The binder covered a surface of the DUF3783 domain-containing protein from Neglectibacter timonensis made up of helices, neighbouring strands and loops, where nonpolar side chains lay among charged ones. Nothing was tested at the bench: all structures and all effects on binding were model predictions.

Target sequence: MSVPTILLYEIDPQKESRLKLLCLALKIKVRQVKKEEYQETLAALCGMEPLLGGLYSGSELGEEMLVMANFPTRLLEAFLQKYRRKKLAPIALKAVLTETNLRWDSLQLHEELKREHEEMHGVEKG

Starting binder, an 85-residue minibinder: QSEVESEITIFKKIFYIIMAIFEILEKKLKKKMKKASKEGNPELIREIRYKLEMLQRLRKYFQREYQRMMLRYFDREEEEEEEEQ

Here is the predicted structure of the unmutated complex.
């Protein structure tokens, strides 16, 4: 049975500590993804396949991101409710691991989430 | 605000009804697999295995799509709360 896993990217240290406690209470495995690992596949980072072992030396993402993998739907609901109840500052870039993105690396995912986030807010134009 | 809660409640009910249907179908196929194995019918076993694989893929697809929708509603609630402030 796959273990529910959350990948954390460049999260503010205080928020990260609170997220870790929240995840511990819900039995969610936490992985803090290091910049050197950004070219690993998301599947590898979630332990579904071997790491390539490469060392990415480029730029950081520059913002917070999180990826939720292998969550039962009720667990995702509980996580989001606790996140809101604990009044944690929002993390704009959130994704669920899917068959479409599991072979992507973190850089590809980040680019796609940025594009989607900008399209949503650009279309509404406040 | 109760409009957002009503949408989430409706989608949640529909999702869990769909999941219950998948569970029933999966249990029926597993019973047929057990019978096919006792009868030594390899063609039927292969057919049932294929149907189980397809059913599991479809269930996972609906689960991920529902989870993506949950994230969108969560973000929408955050935006509405900020606007009320």
């Amino acid at each position: 049975m796959s273990v529910p896993t959350i990948l954390l990217y460049e999260i503010d240290p205080q928020k990260e500590s609170r997220l870790k406690l929240l995840c511990l209470a819900l039995k969610i495995k936490v992985r803090q993804v290091k910049k050197e690992e950004y070219q690993e596949t998301l599947a590898a980072l979630c332990g579904m396949e071997p790491l390539l072992g490469g060392l990415y030396s480029g730029s950081e993402l520059g913002e917070e991101m999180l990826v939720m993998a292998n969550f039962p739907t009720r667990l995702l609901e509980a996580f989001l409710q606790k996140y809101r109840r604990k009044k944690l500052a929002p993390i704009a870039l959130k994704a669920v691991l899917t068959e479409t993105n599991l072979r992507w690396d973190s850089l590809q995912l980040h680019e796609e989430l940025k594009r989607e986030h900008e399209e949503m807010h650009g279309v509404e134009k406040g | 605000q109760s409009e957002v809660e009503s949408e989430i409640t409706i989608f949640k009910k529909i999702f869990y009804i769909i999941m219950a249907i998948f569970e029933i179908l999966e249990k029926k196929l597993k019973k047929k697999m057990k019978k096919a194995s006792k009868e030594g019918n390899p063609e039927l076993i292969r057919e049932i295995r294929y149907k189980l694989e397809m059913l599991q893929r479809l269930r996972k697809y609906f689960q991920r799509e529902y989870q993506r929708m949950m994230l969108r509603y969560f973000d929408r609630e955050e935006e509405e709360e900020e606007e009320e402030q």

The binder's second helix supplied most of the starting contacts, with others from its first. All changes below refer to the binder, and each mutant was built on and compared with the best design so far, called the template.

## Mutant 1

L71→M was predicted to bind far worse than the starting design. In the binder's second helix, L71 had rested against target M68, L80, K94, A95 and V96, whereas methionine kept only V96. Binder Q67 also lost its hydrogen bond to target T73. A flexible, unbranched chain apparently filled this largely nonpolar site less well than leucine.

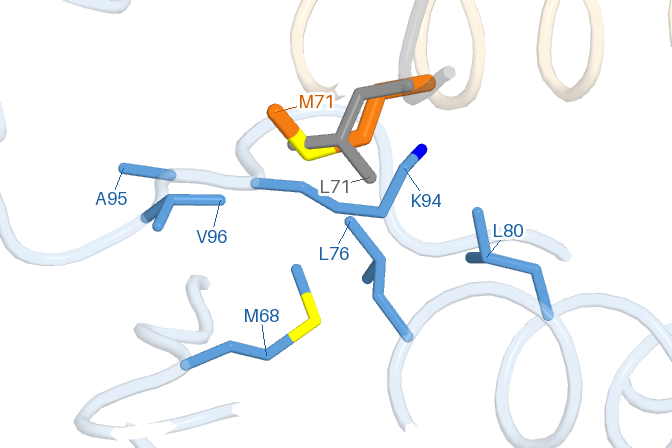
L71→M beside target M68, L80, K94 and V96, with the old side chain in gray, the new one in orange and target residues in blue. The close-ups each come from a single predicted structure, whose polar contacts are dashed; the text counts only contacts that most of the models share.

## Mutant 2

F22→Y + F74→Y + E82→L scored below the template. Binder F74, in the second helix, had lain against target L80, Y83, R84 and K94, while tyrosine touched L80 and Q81. Binder L82 reached target P90, and position 22 made no lasting contact either way. The added hydroxyl may have displaced the ring at 74, although that change was not tested alone.

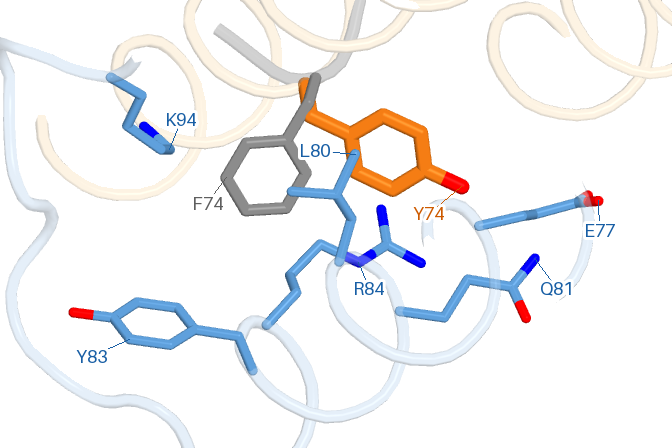
F74→Y among target L80, Q81, Y83, R84 and K94.

## Mutant 3

With Y66→W, predicted affinity was essentially unchanged. The second-helix tyrosine had leaned on target T73, which tryptophan only grazed. The larger ring found no new partner.

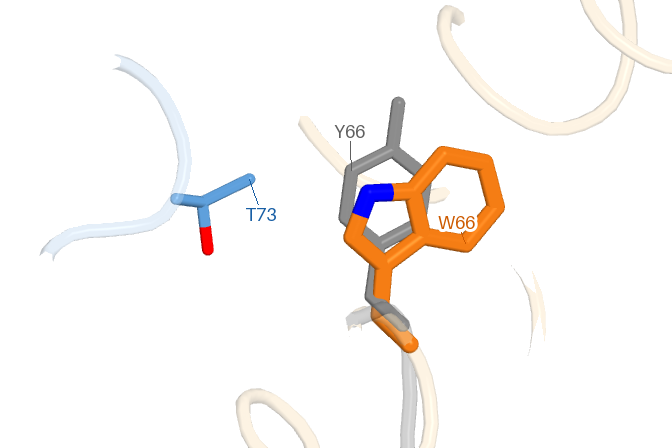
Y66→W next to target T73.

## Mutant 4

Y16→M + R64→Q + E78→K scored level with the template. In the first helix, M16 gave up the tyrosine's contact with target R74. In the second, Q64 stayed against target T98 and added a hydrogen bond to the target E99 backbone, K78 settled on target P90, and binder K60 formed a salt bridge with E99. These shifts may have cancelled out or each mattered little.

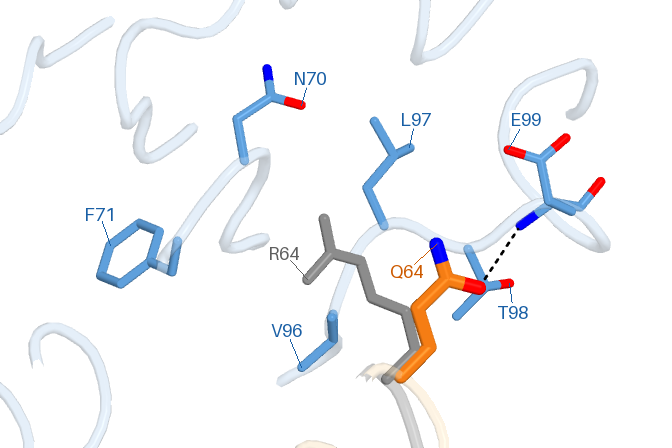
R64→Q near target V96, T98 and E99.

## Mutant 5

Y16→I was predicted to bind about as well as the template. Isoleucine did not keep the ring's contact with target R74, and binder M70 drew away from target L80. Neither contact seemed essential in this background.

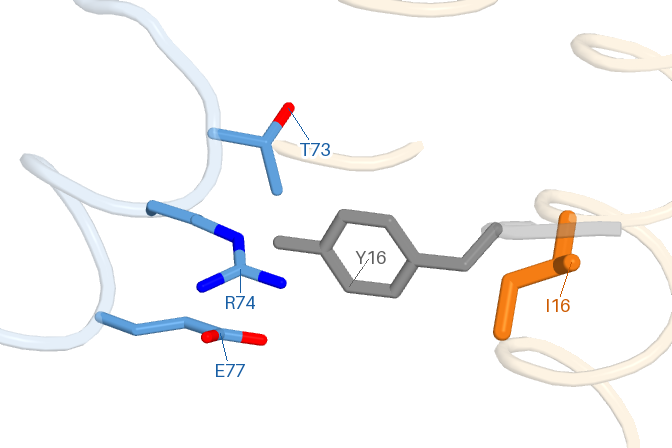
Y16→I opposite target T73, R74 and E77.

## Mutant 6

E81→Q left predicted affinity about where it was. Near the end of the binder, the glutamate had formed a salt bridge with target R84, which the neutral amide merely brushed. The pair probably contributed little, as is common for charges exposed to water.

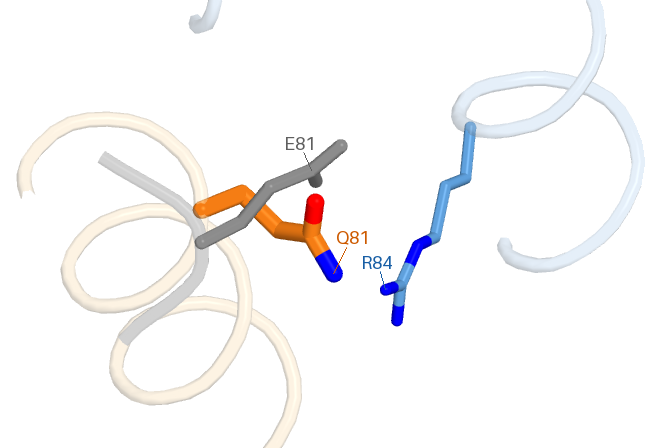
E81→Q beside target R84.

## Mutant 7

By the model, F15→W was about as likely to bind as the template. Both rings reached from the first helix to target T73, and binder M70 lost its contact with target L80. The extra bulk brought no evident benefit.

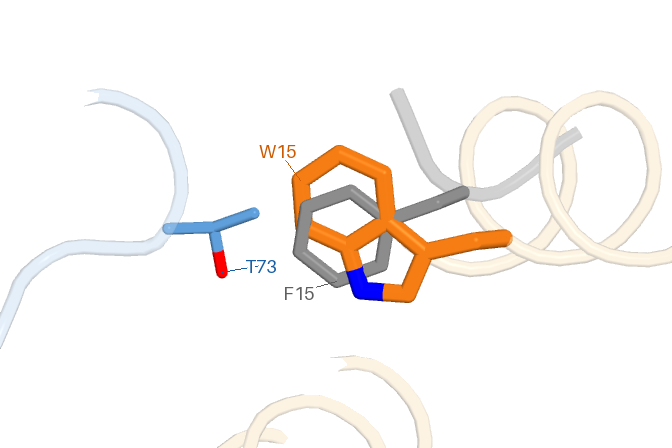
F15→W against target T73.

## Mutant 8

E77→L was a better predicted binder and became the template. The binder's second-helix glutamate had hardly reached target R84, but leucine lay against it, plausibly using the hydrocarbon stretch of the arginine side chain. Binder E5 gained a salt bridge with R84, and binder Y16 and Y66 closed on the target's own E77. Binder M70 loosened from target L76, E77 and L80, so the benefit may have involved a wider adjustment of the interface.

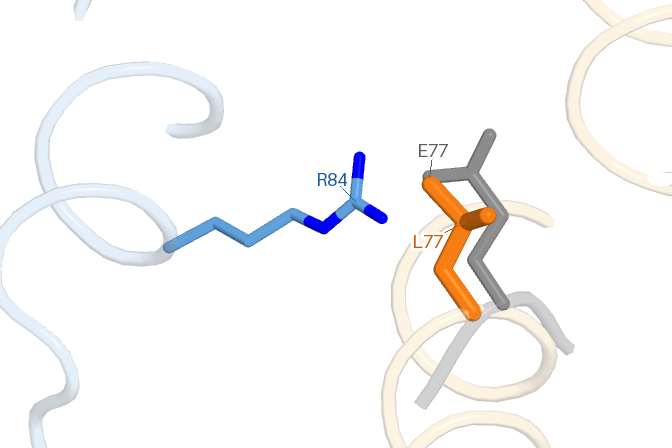
Binder E77→L beside target R84.

## Mutant 9

Predicted affinity fell when M70→Q was added to the L77 template. This second-helix methionine had only skimmed target L76 and L80, and glutamine actually made firmer contact with L76. However, binder Y16 and Y66 lost their hydrogen bonds to target E77. A polar amide may have been unwelcome beside the target's leucines.

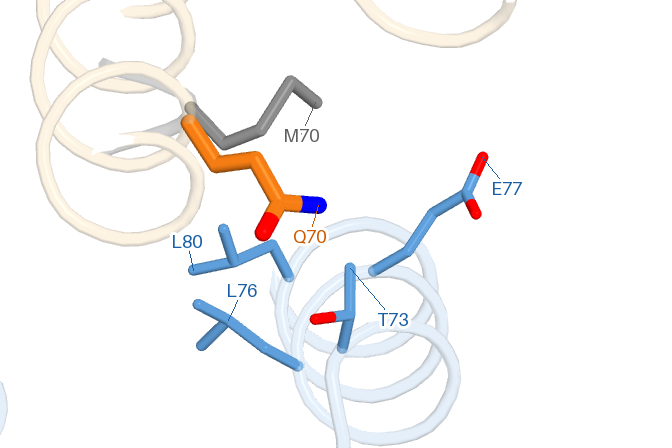
M70→Q facing target L76, E77 and L80.

## Mutant 10

Y16→F + Q67→N + F74→I was far less likely to bind, by the model. In the template, binder Y16 had hydrogen-bonded to target R74 and E77, binder Q67 to the backbone of target F71, and binder F74 had covered target L80, Y83, R84 and K94. The changes removed a hydroxyl, shortened an amide and replaced a broad ring. The mutant could not be placed reliably on the target, so its contacts and the change responsible remained unknown.

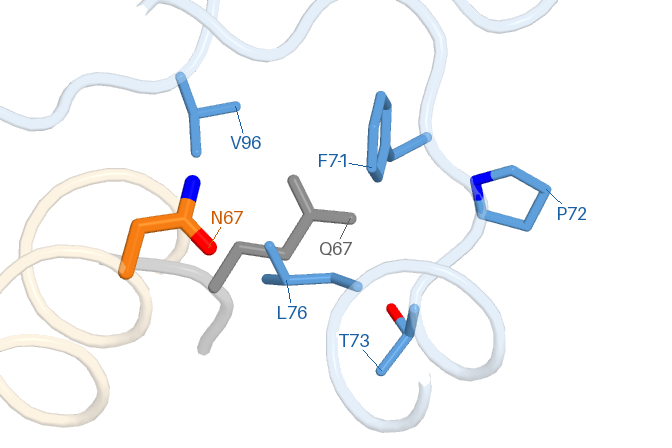
Q67→N near target F71, T73, L76 and V96.

## Mutant 11

Q67→Y + R72→M + E81→Q was a comparable predicted binder to the template. From the second helix, Y67 kept the hydrogen bond to the target F71 backbone, added hydrogen bonding to target T73 and lay across target T73, L76 and V96. Binder M72 largely withdrew from target M120, Q81 traded the salt bridge with target R84 for simple contact, and binder L71 lost target K94. The richer contacts at 67 gave no net gain in this combination.

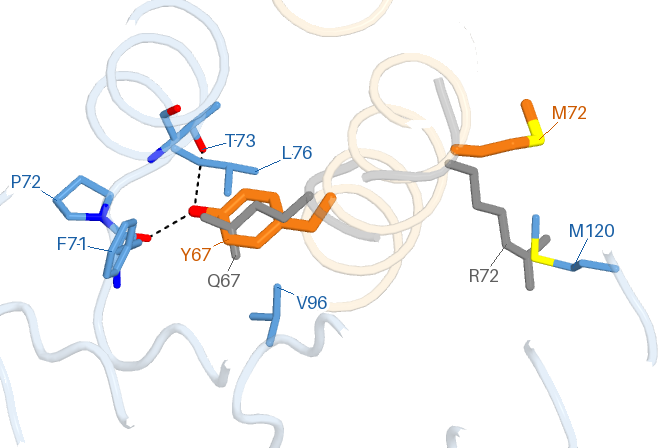
Q67→Y and R72→M with target F71, T73, L76, V96 and M120.

## Mutant 12

E78→F scored on a par with the template. The second-helix glutamate had rested on target P90, and phenylalanine reached target Y83 as well, while binder E79 lost its hydrogen bond to target H121. Added nonpolar surface at this edge appeared to offer little overall.

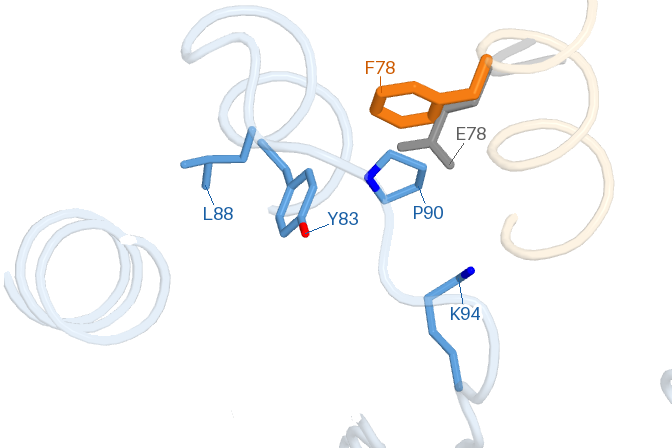
E78→F near target Y83 and P90.

## Mutant 13

Predicted affinity dropped sharply with Q67→E + L71→F + L77→F. Binder E67 lost the hydrogen bond to the target F71 backbone, which a carboxylate cannot donate, and sat against target L76 and V96. The new ring at binder 71 kept the leucine's partners and added target L76, binder F77 stayed on target R84, and binder F15 left target T73. A charge on nonpolar surface or crowding by the rings could have been responsible, but the changes were not separated.

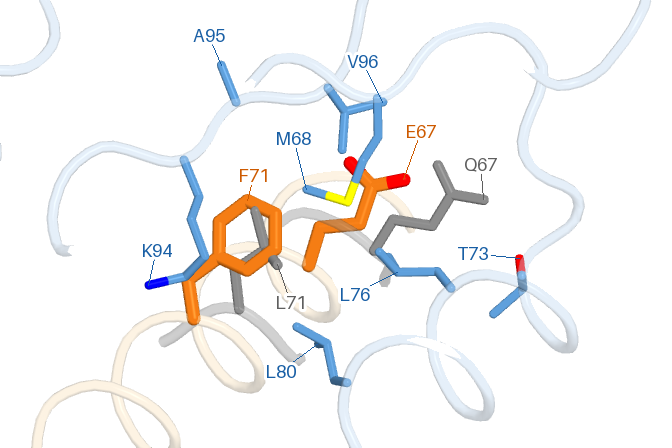
L71→F and Q67→E among target M68, L76, L80, K94 and V96.

## Mutant 14

Q67→M was predicted to bind better and was carried forward with L77. Glutamine had touched target L76 and hydrogen-bonded to the target F71 backbone. Methionine gave up that bond but spread across target T73, L76 and V96, while binder Y16 gained a hydrogen bond to T73 and binder Q63 moved against it. Covering this patch with a flexible nonpolar chain was apparently worth more than the lost bond.

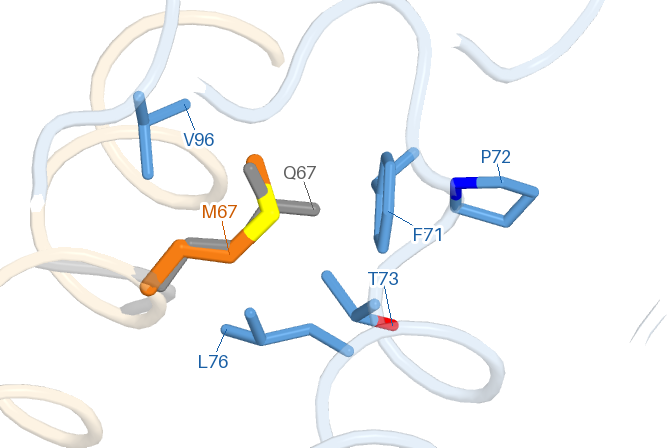
Q67→M over target T73, L76 and V96.

## Mutant 15

M70→Q, now in the template carrying M67 and L77, was again a poorer predicted binder. Both side chains made only glancing contact with target L76, E77 and L80, so the contacts did not explain the result. Methionine may have helped by shielding nearby nonpolar surface or by stabilizing the binder's helix.

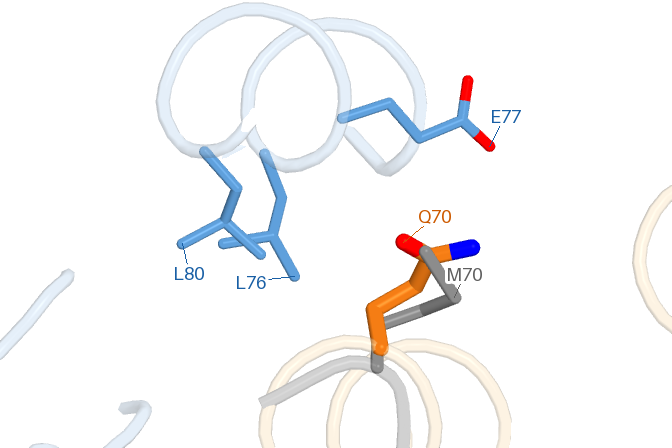
M70→Q alongside target L76, E77 and L80.

## Mutant 16

L71→I + E81→D + E82→A scored above the template and replaced it. Binder I71 kept target M68 and K94 and exchanged L80 and A95 for L76. Binder D81 preserved the salt bridge with target R84, and position 82 had no persistent contact before or after. Binder F74 shifted from target Y83 and K94 toward Q81. Isoleucine may have suited the site as another compact, branched side chain, but no single change could be credited.

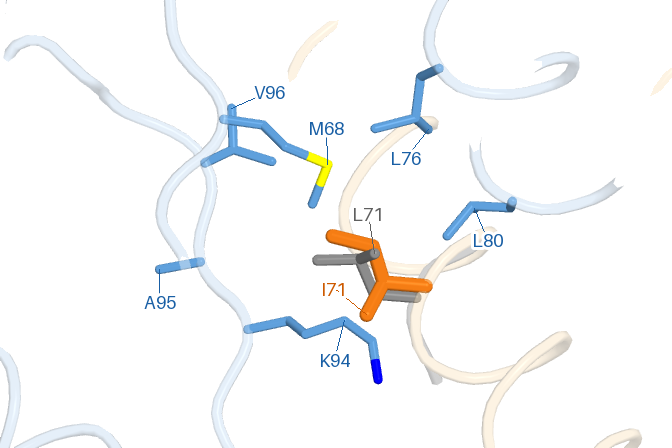
L71→I among target M68, L76, L80 and K94.

## What the target wanted from a binder

The best design was mutant 16, which carried Q67→M + L71→I + E77→L + E81→D + E82→A. It was predicted to bind far better than the starting design, with a confidently modelled interface.

Final binder: QSEVESEITIFKKIFYIIMAIFEILEKKLKKKMKKASKEGNPELIREIRYKLEMLQRLRKYFQREYMRMMIRYFDRLEEEDAEEQ

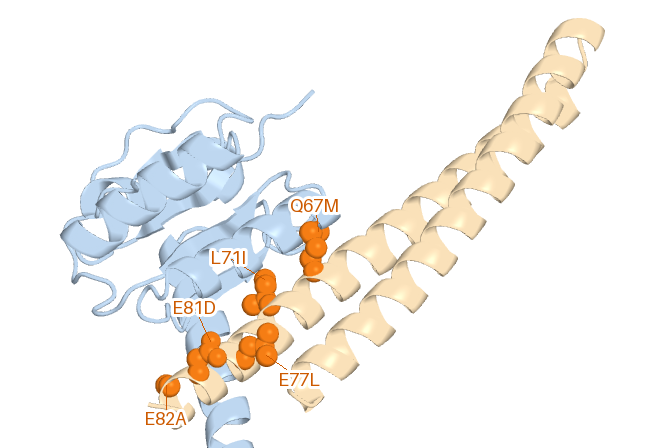
The final complex, with the target in pale blue, the binder in pale orange and side chains that differ from the start as orange spheres.

The predictions favored a nonpolar stripe along the binder's second helix. This meant methionine at 67 over target T73, L76 and V96, leucine or isoleucine at 71 against target M68 and K94, methionine at 70, and leucine at 77 against target R84. Phenylalanine at 74, on target L80 and R84, was also worth keeping, although it was only ever replaced alongside other changes.

Around this stripe, the final model had binder Y16 and Y66 hydrogen-bonded to target E77. Salt bridges joined binder K12 to target E77, D75 to target K94, and E5 and D81 to target R84. Binder positions 15, 16, 66, 78 and 81 each tolerated a single change with little predicted effect in the templates tested.

The clearest things to avoid, by the model, were methionine at 71 and glutamine at 70. Asparagine or glutamate at 67, phenylalanine at 71 or 77, and tyrosine or isoleucine at 74 appeared only in poorer combinations, so they remained suspect without being individually implicated.